A glutamate projected from a helix in the middle of the binding site, with leucines and tyrosines to one side and a loop bearing two aspartates to the other. This surface belonged to a phosphate ABC transporter substrate-binding protein from Catenovulum maritimum, and the binder was an antibody Fv.

Target sequence: MIVNKNNPISSMSKQEIIYIYTGRLMAFSNGEQAQPIDLYDGSQEKATFYKITTGKRLSQINSYWAKLSFTGRLKPPLALETQQAAVEYVVNNANAIAYIDEKYLTDDVKVVFRLDS

Starting design: VH: EVQLQESGPSLVKPSQTLSLTCSVTGDSVSRNAWSWIRKFPGNKLEYMGYIYRAGNTYYHPSLKSRISITRDTSKNQYYLQLNSVTTEDTATYYCARLFKFYWGQGTSVTVSS VL: DIVLTQSPATLSVTPGDSVSLSCRASQSVSVMLHWYQQKSHESPRLLIKYINQLESGIPSRFSGSGSGTDFTLSINSVETEDFGMYFCQQSFSSPYTFGGGTKLEIK

Backbone model:
């Protein structure tokens, strides 16, 4: 999990990440707004992320958001097609958080949580 | 202050290899991702490829067979090599930082016999 | 490849006019759409990133709008220094691509 390098948060719990990605929290622990970044459903990284964090398959996550989006109460994470687009967005947007493979890391982002694979 | 400066020949003969250098100051070539972009006569811009922090590369599909992007971390430089050039490779070549919006000054390259 | 189609190709205006430049993507690029200005013999200069985020140091007469596939760069009260080429660029999918450009010129 990465955030903007200027984000004052240096580490996050698994539970904070789950809550942000499911719309239960709208902010980091310091009160600053959080914008979660997601990938498209064909991504192995997306499937791995939700399995490790929530224990759920992508079909269950999609059903969860379909119900909430239909009611208009909460919005899902911003979906980008590639990890490269996710990195660029985090580099250039102070409130963004994303999951990526470490091969895409740069000095312009900060690691706040490491997923066990 | 990050600065990118392209260098290399301004004239290359057809079928030869175009080799360009990007010298980077104010940033580390080994710790970030970098790209090459070219502007053709007529103002068409094209990303040629990128090199990521881990050393893996992406190349534009039309260039895959003849492009190479490499780096030398000890000199803080990265390089473009374009093989088997034709007059259609005549362009201004820019180095740029990937994931940011920093561009070099550009260097004009003419491919002509 | 994602094709970005800019229109018009050339826009002739008098200083003080307000203008809009169009960029249309062949498929959704989400928010990953940026605008550059390029004057003769200069490198491209970033104006707007992520549809509508004004880059630091860029005059507030520039603004961006749009979503998904249809995007607009607006210049309120064009100044003589604004004449040149304008490009949209997407970073949603590789290869990253540019639009064909719009030339803004004095009438």
């Amino acid at each position: 999990m990465i955030v903007n390098k200027n984000n004052p948060i240096s580490s996050m719990s698994k539970q904070e990440i789950i809550y942000i990605y499911t719309g239960r929290l709208m902010a980091f622990s310091n009160g600053e707004q959080a914008q979660p970044i997601d990938l498209y459903d064909g991504s192995q990284e997306k499937a791995t992320f939700y399995k490790i964090t929530t224990g759920k398959r992508l079909s269950q996550i999609n059903s969860y958001w379909a119900k909430l989006s239909f009611t208009g109460r909460l919005k899902p994470p911003l979906a980008l097609e590639t990890q490269q687009a996710a990195v660029e967005y985090v580099v250039n947007n102070a409130n963004a958080i994303a999951y990526i493979d470490e091969k895409y890391l740069t000095d312009d982002v900060k690691v706040v949580f490491r997923l066990d694979s | 202050e990050v600065q990118l400066q392209e260098s290399g020949p301004s004239l290359v003969k057809p079928s030869q290899t175009l080799s360009l250098t990007c010298s980077v100051t104010g940033d580390s070539v080994s710790r970030n991702a970098w790209s090459w972009i070219r502007k053709f006569p007529g103002n068409k811009l094209e990303y040629m490829g990128y090199i990521y922090r881990a050393g893996n590369t992406y190349y534009h599909p039309s260039l895959k067979s003849r492009i190479s992007i490499t780096r030398d971390t000890s000199k803080n430089q990265y390089y473009l090599q374009l093989n088997s050039v034709t007059t259609e490779d005549t362009a201004t070549y820019y180095c740029a930082r990937l994931f940011k919006f920093y561009w070099g000054q550009g260097t004009s390259v003419t491919v002509s016999s | 490849d994602i094709v970005l189609t800019q229109s018009p190709a050339t826009l002739s205006v008098t200083p003080g006019d307000s203008v809009s430049l169009s960029c249309r993507a062949s498929q959704s690029v989400s928010v990953m759409l940026h605008w550059y200005q390029q004057k003769s013999h200069e490198s491209p200069r970033l104006l707007i990133k992520y549809i509508n985020q004004l880059e630091s140091g860029i005059p507030s007469r520039f603004s961006g709008s749009g979503s998904g596939t249809d995007f607009t760069l607006s210049i309120n009260s064009v100044e003589t220094e604004d004449f040149g080429m304008y490009f949209c660029q997407q970073s949603f999918s590789s290869p990253y691509t540019f639009g064909g450009g719009t030339k803004l010129e004095i009438k």

All structures and changes in binding were predicted by computer, and none was measured in the laboratory. Numbering runs sequentially along each chain and follows no antibody scheme. Binder residues are marked heavy or light, and unmarked residues belong to the target. Each step began from the best design so far, the incumbent.

The first step combined heavy Y52F and light S94E. The tyrosine, in CDR-H2, lay against the target's Q84 and Y104, while the serine, in CDR-L3, had no lasting contact. The variant's predicted hold on the target was stronger, and it became the incumbent. The phenylalanine kept both contacts, light E94 hydrogen-bonded to Q84, and neighbouring light S93 gained a bond to E81. The added polar contacts may have helped, though neither mutation was tested alone.

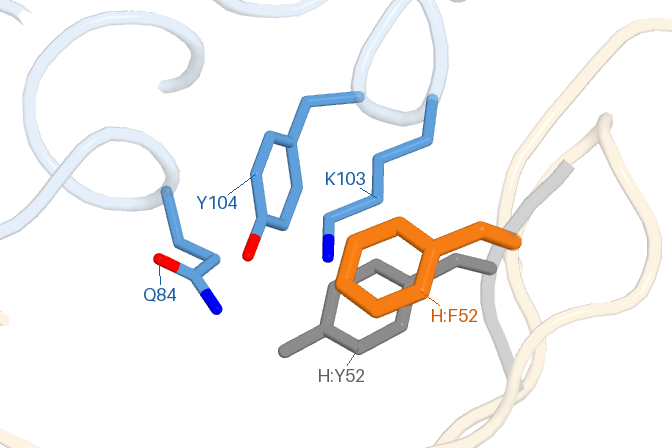
Heavy Y52F beside Q84, K103 and Y104, with the old side chain gray, the new one orange and target residues blue. These views use one predicted model apiece and draw its polar contacts as dashes; only those that persist from model to model count as bonds in the text.

Step 2 paired heavy F99Y with light K49N. The CDR-H3 phenylalanine nestled among Q84, V87, E88, V91 and T106, whereas the framework lysine only grazed N92. Modelled recognition of the target was poorer. The tyrosine lost Q84, and the asparagine remained marginal. A hydroxyl may have suited this partly hydrophobic patch badly, but the framework change could also have contributed.

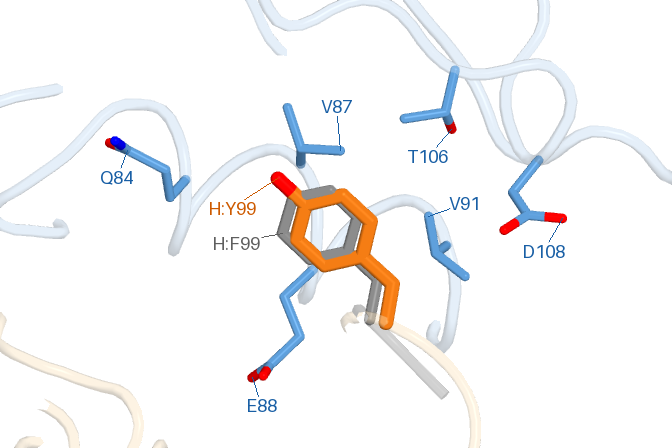
Heavy F99Y among Q84, V87, E88, V91 and T106.

Step 3 introduced light V31L and light M32D into CDR-L1, where the valine touched Y89 and the methionine rested on L80, A85 and the central glutamate, E88. Predicted binding was far weaker than the incumbent's. No reliable pose emerged, so new contacts could not be read. A carboxylate replacing a nonpolar side chain beside E88 was a plausible cause.

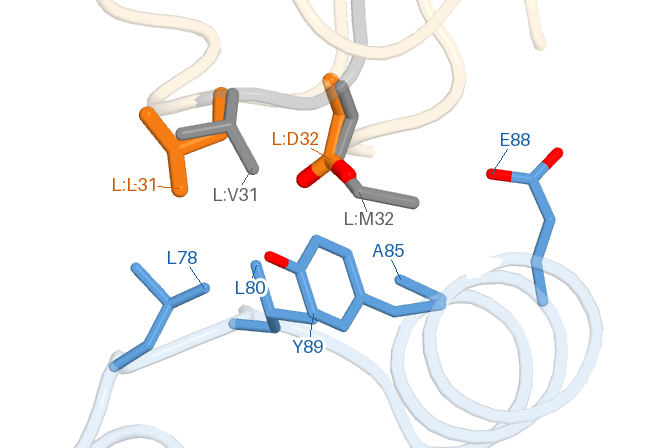
Light M32D and light V31L, laid onto the earlier design's pose, near L78, L80, A85, E88 and Y89.

Step 4 tried heavy A54E and light F92I. The CDR-H2 alanine brushed K103, and the CDR-L3 phenylalanine leaned on Y40, L80 and E81. Given these mutations, the variant was expected to bind about as well as the incumbent, which was retained. The glutamate formed no salt bridge with K103. The isoleucine lost Y40 but bonded to T82 through its backbone, so gains and losses may have cancelled.

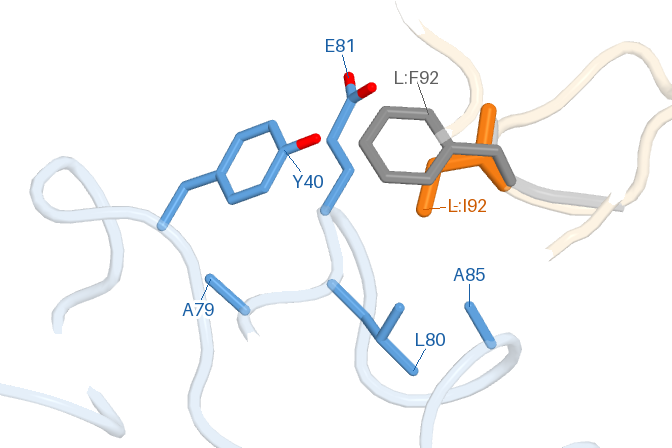
Light F92I beside Y40, L80 and E81.

Step 5 made heavy R53K alone. This CDR-H2 arginine lay along L105 and T106, bonded to the L105 backbone and formed a salt bridge with D107. The computed association was about as strong as in the incumbent. Lysine kept everything but the backbone bond, which therefore seemed dispensable.

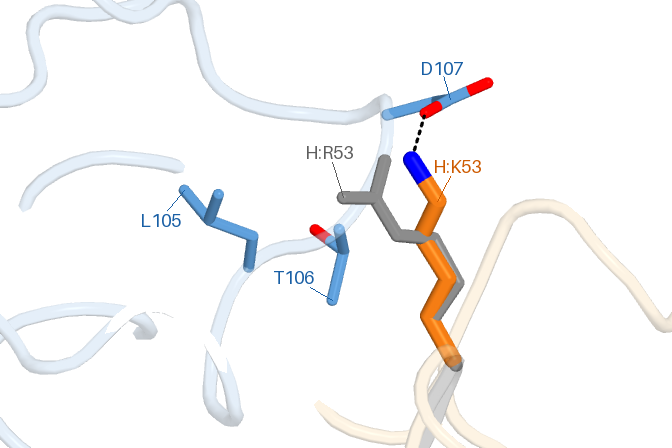
Heavy R53K beside L105, T106 and D107.

Step 6 changed the same arginine through heavy R53L and added heavy N32P, replacing a CDR-H1 asparagine bonded to the D107 backbone. With both in place, predicted binding fell steeply. Leucine preserved the packing without the salt bridge, and proline, which cannot donate a hydrogen bond, merely skimmed the loop. Losing both polar links to D107 probably mattered, as might proline's rigidity.

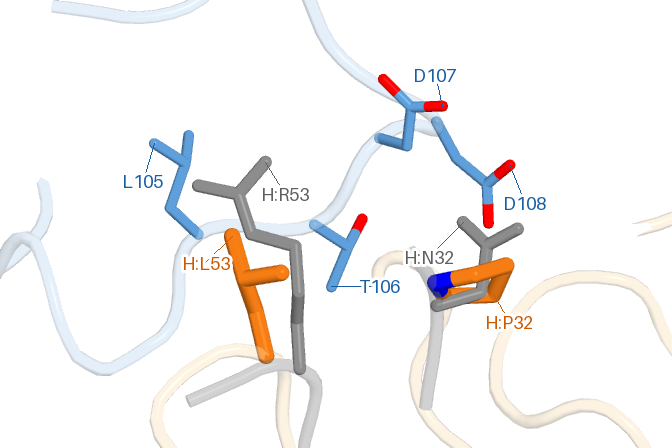
Heavy R53L and heavy N32P along L105, T106, D107 and D108.

Step 7 brought in heavy A54S and light F92N, replacing the alanine near K103 and the ring against Y40, L80 and E81. The modelled hold on the target was stronger, and both mutations were carried forward. The serine hydrogen-bonded to the K103 backbone. The asparagine bonded to Y40 and the E81 backbone, and its own backbone engaged T82. Nearby, CDR-L1 gained contacts with L78, A79 and Y89. Small polar side chains apparently satisfied groups that their nonpolar predecessors could not.

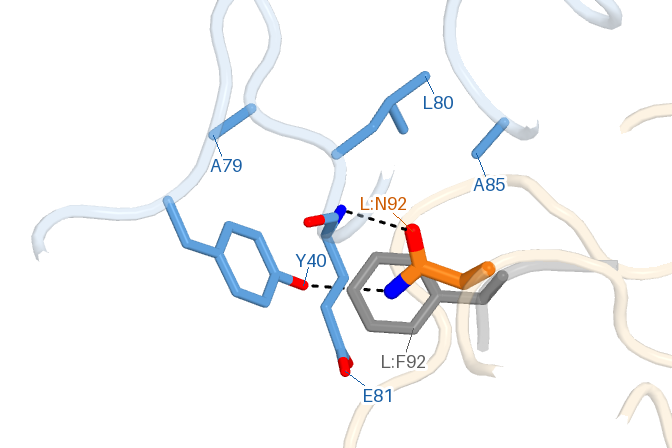
Light F92N beside Y40, L80 and E81.

Step 8 combined heavy R31S and heavy F99P. The CDR-H1 arginine formed a salt bridge with D107, and the phenylalanine spanned the helix and T106. Predicted recognition was much poorer. The salt bridge disappeared, proline failed to reach Q84, V87 or T106, and several other heavy-chain contacts lapsed. Removing the ring may have loosened that whole side of the interface.

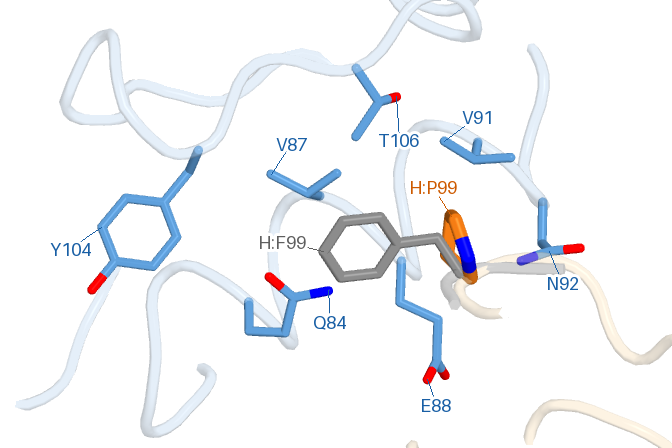
Heavy F99P among Q84, V87, E88, V91 and T106.

Step 9 replaced that ring through heavy F99S, together with light Y50K. The CDR-L2 tyrosine lay across E88, Y89 and N92, hydrogen-bonding to N92 and to both the side chain and backbone of E88. This variant's computed binding was far weaker than the incumbent's. Serine bonded to Q84 but lost V87 and T106, while lysine reached Y89 and the N92 backbone but, despite its charge, not E88. Either missing aromatic residue could have accounted for the drop.

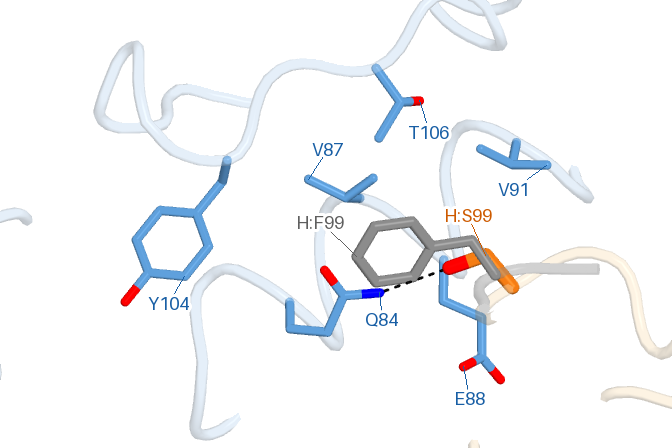
Heavy F99S among Q84, V87, E88, V91 and T106.

Step 10 joined heavy R31S to heavy S54R, altering the residues that engaged D107 and the K103 backbone, respectively. The variant was expected to roughly equal the incumbent in binding and was not adopted. The new serine hydrogen-bonded to D107, and the new arginine formed a salt bridge with E102. Unless that bridge masked a loss, the proline was the likelier problem in step 8.

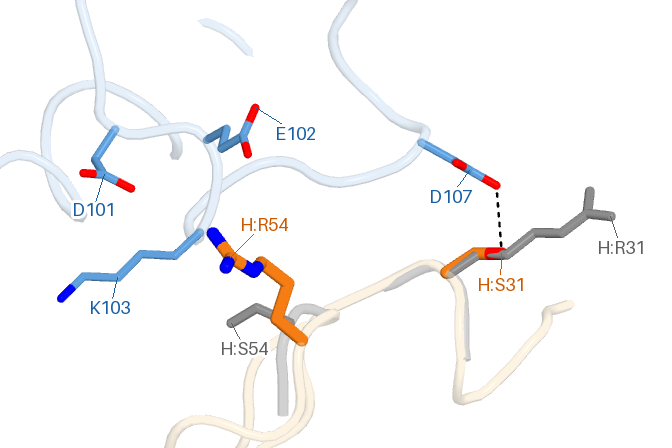
Heavy R31S and heavy S54R with D101, E102, K103 and D107.

Step 11 made light S91E, at a CDR-L3 serine hydrogen-bonded to E88. The predicted bond with the target was weaker than in the incumbent. A carboxylate now pressed against E88 where a donor had been, suggesting that repulsion compounded the lost hydrogen bond.

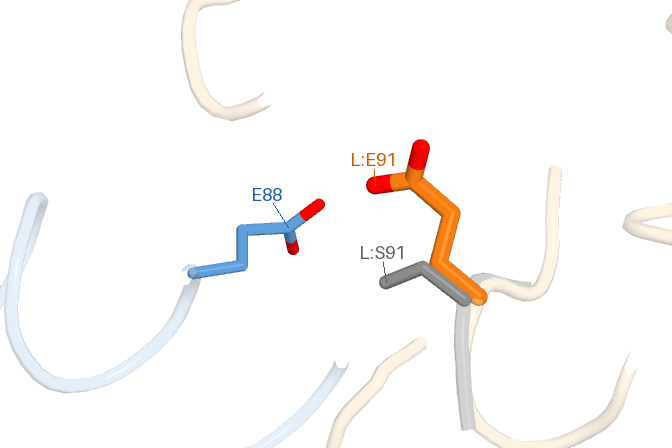
Light S91E beside E88.

Step 12 combined light Y50W, at the tyrosine bonded to E88 and N92, with light S93K, at the serine bonded to E81. With these in place, modelled binding fell sharply. Tryptophan covered the same residues but made none of the tyrosine's hydrogen bonds, while lysine gained a salt bridge with E81. Aromatic bulk seemed a poor substitute for the hydroxyl.

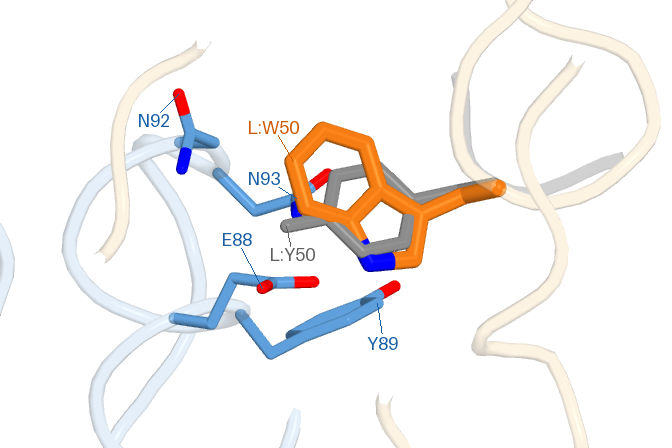
Light Y50W against E88, Y89, N92 and N93.

Step 13 tested heavy F101I and light V31L. The CDR-H3 phenylalanine scarcely reached N92, and the valine sat against L78 and Y89. The predicted hold on the target was weaker. Isoleucine made no persistent contact, leucine kept both partners, and heavy N32 lost its bond to D107. These changes offered no clear explanation.

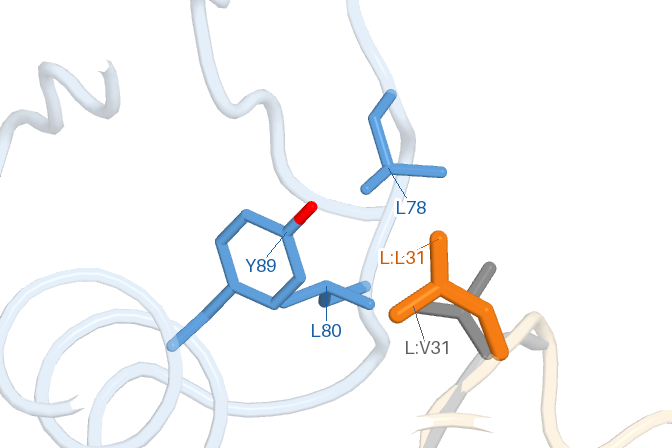
Light V31L beside L78, L80 and Y89.

Step 14 introduced heavy S54A and light E94I, at residues hydrogen-bonded to the K103 backbone and to Q84. Computed recognition was essentially intact, and the incumbent stayed. Both bonds vanished, although isoleucine rested against Q84. Neither bond appeared essential, hinting that light F92N had mattered more in step 7.

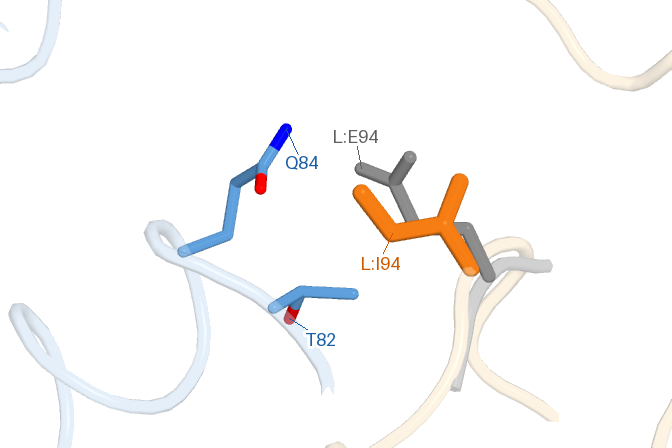
Light E94I beside T82 and Q84.

Step 15 made heavy R53T and, in CDR-H3, heavy R97G, replacing arginines paired with D107 and D108. Predicted binding was about on par with that of the incumbent, which remained. Both salt bridges were lost, but threonine bonded to the L105 backbone and heavy K100 took over the pairing with D108, perhaps compensating.

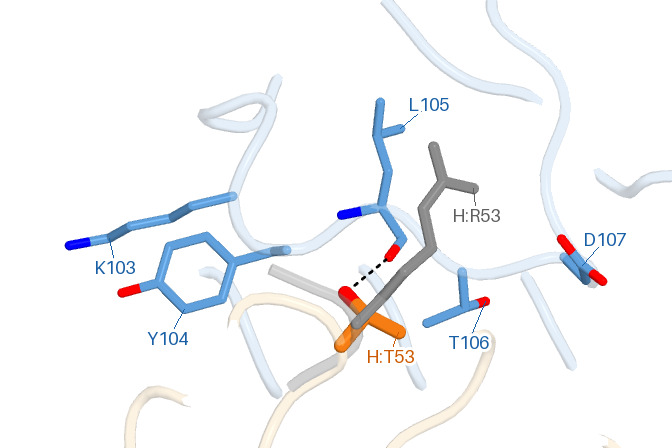
Heavy R53T near L105, T106 and D107.

Step 16 coupled heavy R53T with light V31L, again changing the arginine at D107 and the valine on L78 and Y89. Given this pair, the variant was expected to fall short of the incumbent in binding. Threonine behaved as before and leucine kept its partners, but light S30 lost the A79 backbone and light M32 lost Y89. Every variant carrying light V31L had fared worse, suggesting crowding, although that mutation was never isolated.

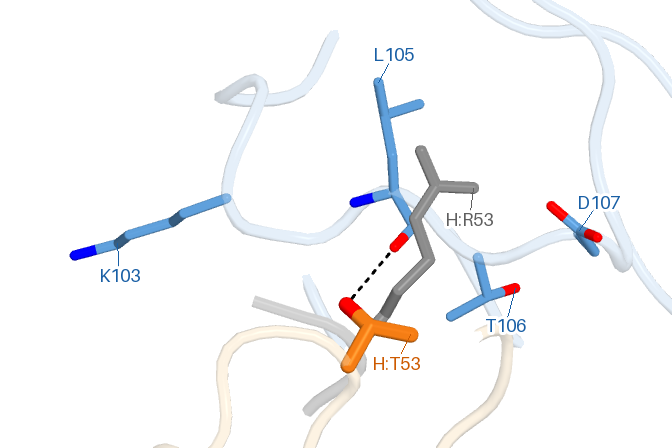
Heavy R53T beside K103, L105, T106 and D107.

Step 17 made light Y96L, at a CDR-L3 tyrosine in glancing contact with Q84. The modelled bond with the target was stronger, and the variant became the incumbent. Leucine also only grazed Q84. Elsewhere, heavy N32 switched its hydrogen bond from D107 to T106, heavy N56 met K103, and light E94 released Q84. The benefit was probably indirect, with the smaller side chain letting nearby loops settle differently.

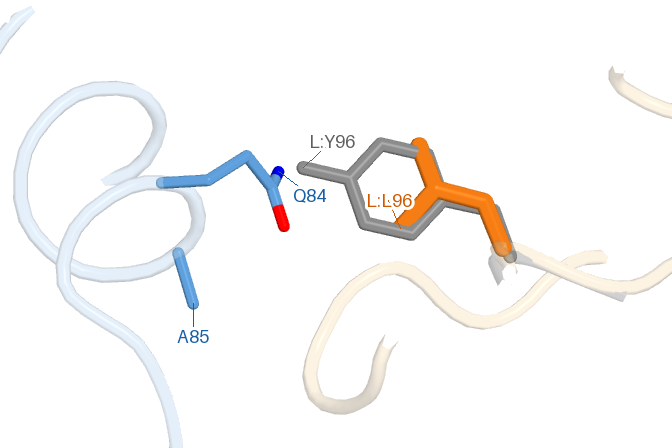
Light Y96L near Q84 and A85.

Step 18 tried heavy N32S, at the asparagine now bonded to T106. With serine in place, predicted binding stayed about level, and the incumbent was kept. Serine bonded to both T106 and D108, and heavy K100 paired with D108. Either small polar residue seemed adequate.

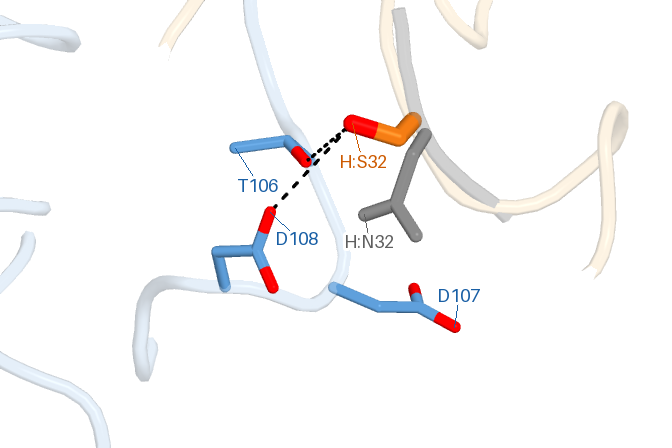
Heavy N32S beside T106, D107 and D108.

The best design was thus that of step 17, carrying heavy Y52F, heavy A54S, light F92N, light S94E and light Y96L. It was predicted to bind far better than the starting antibody.

Final design: VH: EVQLQESGPSLVKPSQTLSLTCSVTGDSVSRNAWSWIRKFPGNKLEYMGYIFRSGNTYYHPSLKSRISITRDTSKNQYYLQLNSVTTEDTATYYCARLFKFYWGQGTSVTVSS VL: DIVLTQSPATLSVTPGDSVSLSCRASQSVSVMLHWYQQKSHESPRLLIKYINQLESGIPSRFSGSGSGTDFTLSINSVETEDFGMYFCQQSNSEPLTFGGGTKLEIK

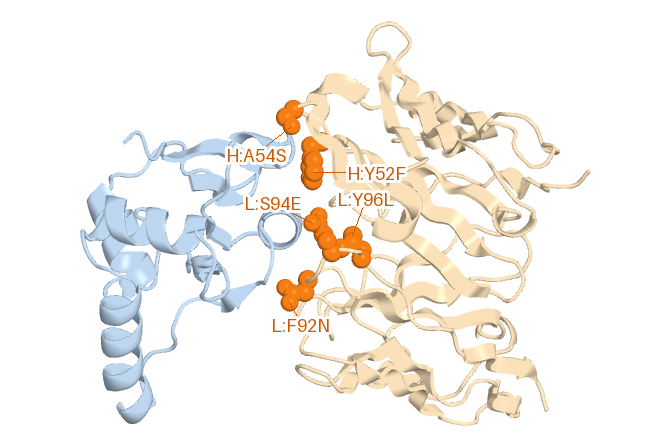
The final complex, with the target pale blue, the binder pale orange and side chains that differ from the start as orange spheres.

The predictions favored a binder that met E88 with hydrogen-bond donors, supplied here by light Y50, light S91 and light H34, and surrounded it with nonpolar packing from heavy F99 and light M32. Beside this core, they favored a compact valine at light 31, an asparagine at light 92 facing Y40 and E81, and leucine over tyrosine at light 96. The D107 and D108 loop suited a small polar residue at heavy 32 and some positive charge nearby, though no single arginine appeared indispensable. Heavy 54 and light 94 tolerated varied chemistry. Allowing for the many mutations tested only in pairs, the changes to avoid were acidic side chains beside E88, replacement of heavy F99 or light Y50, extra bulk at light 31, and proline at heavy-chain contact positions.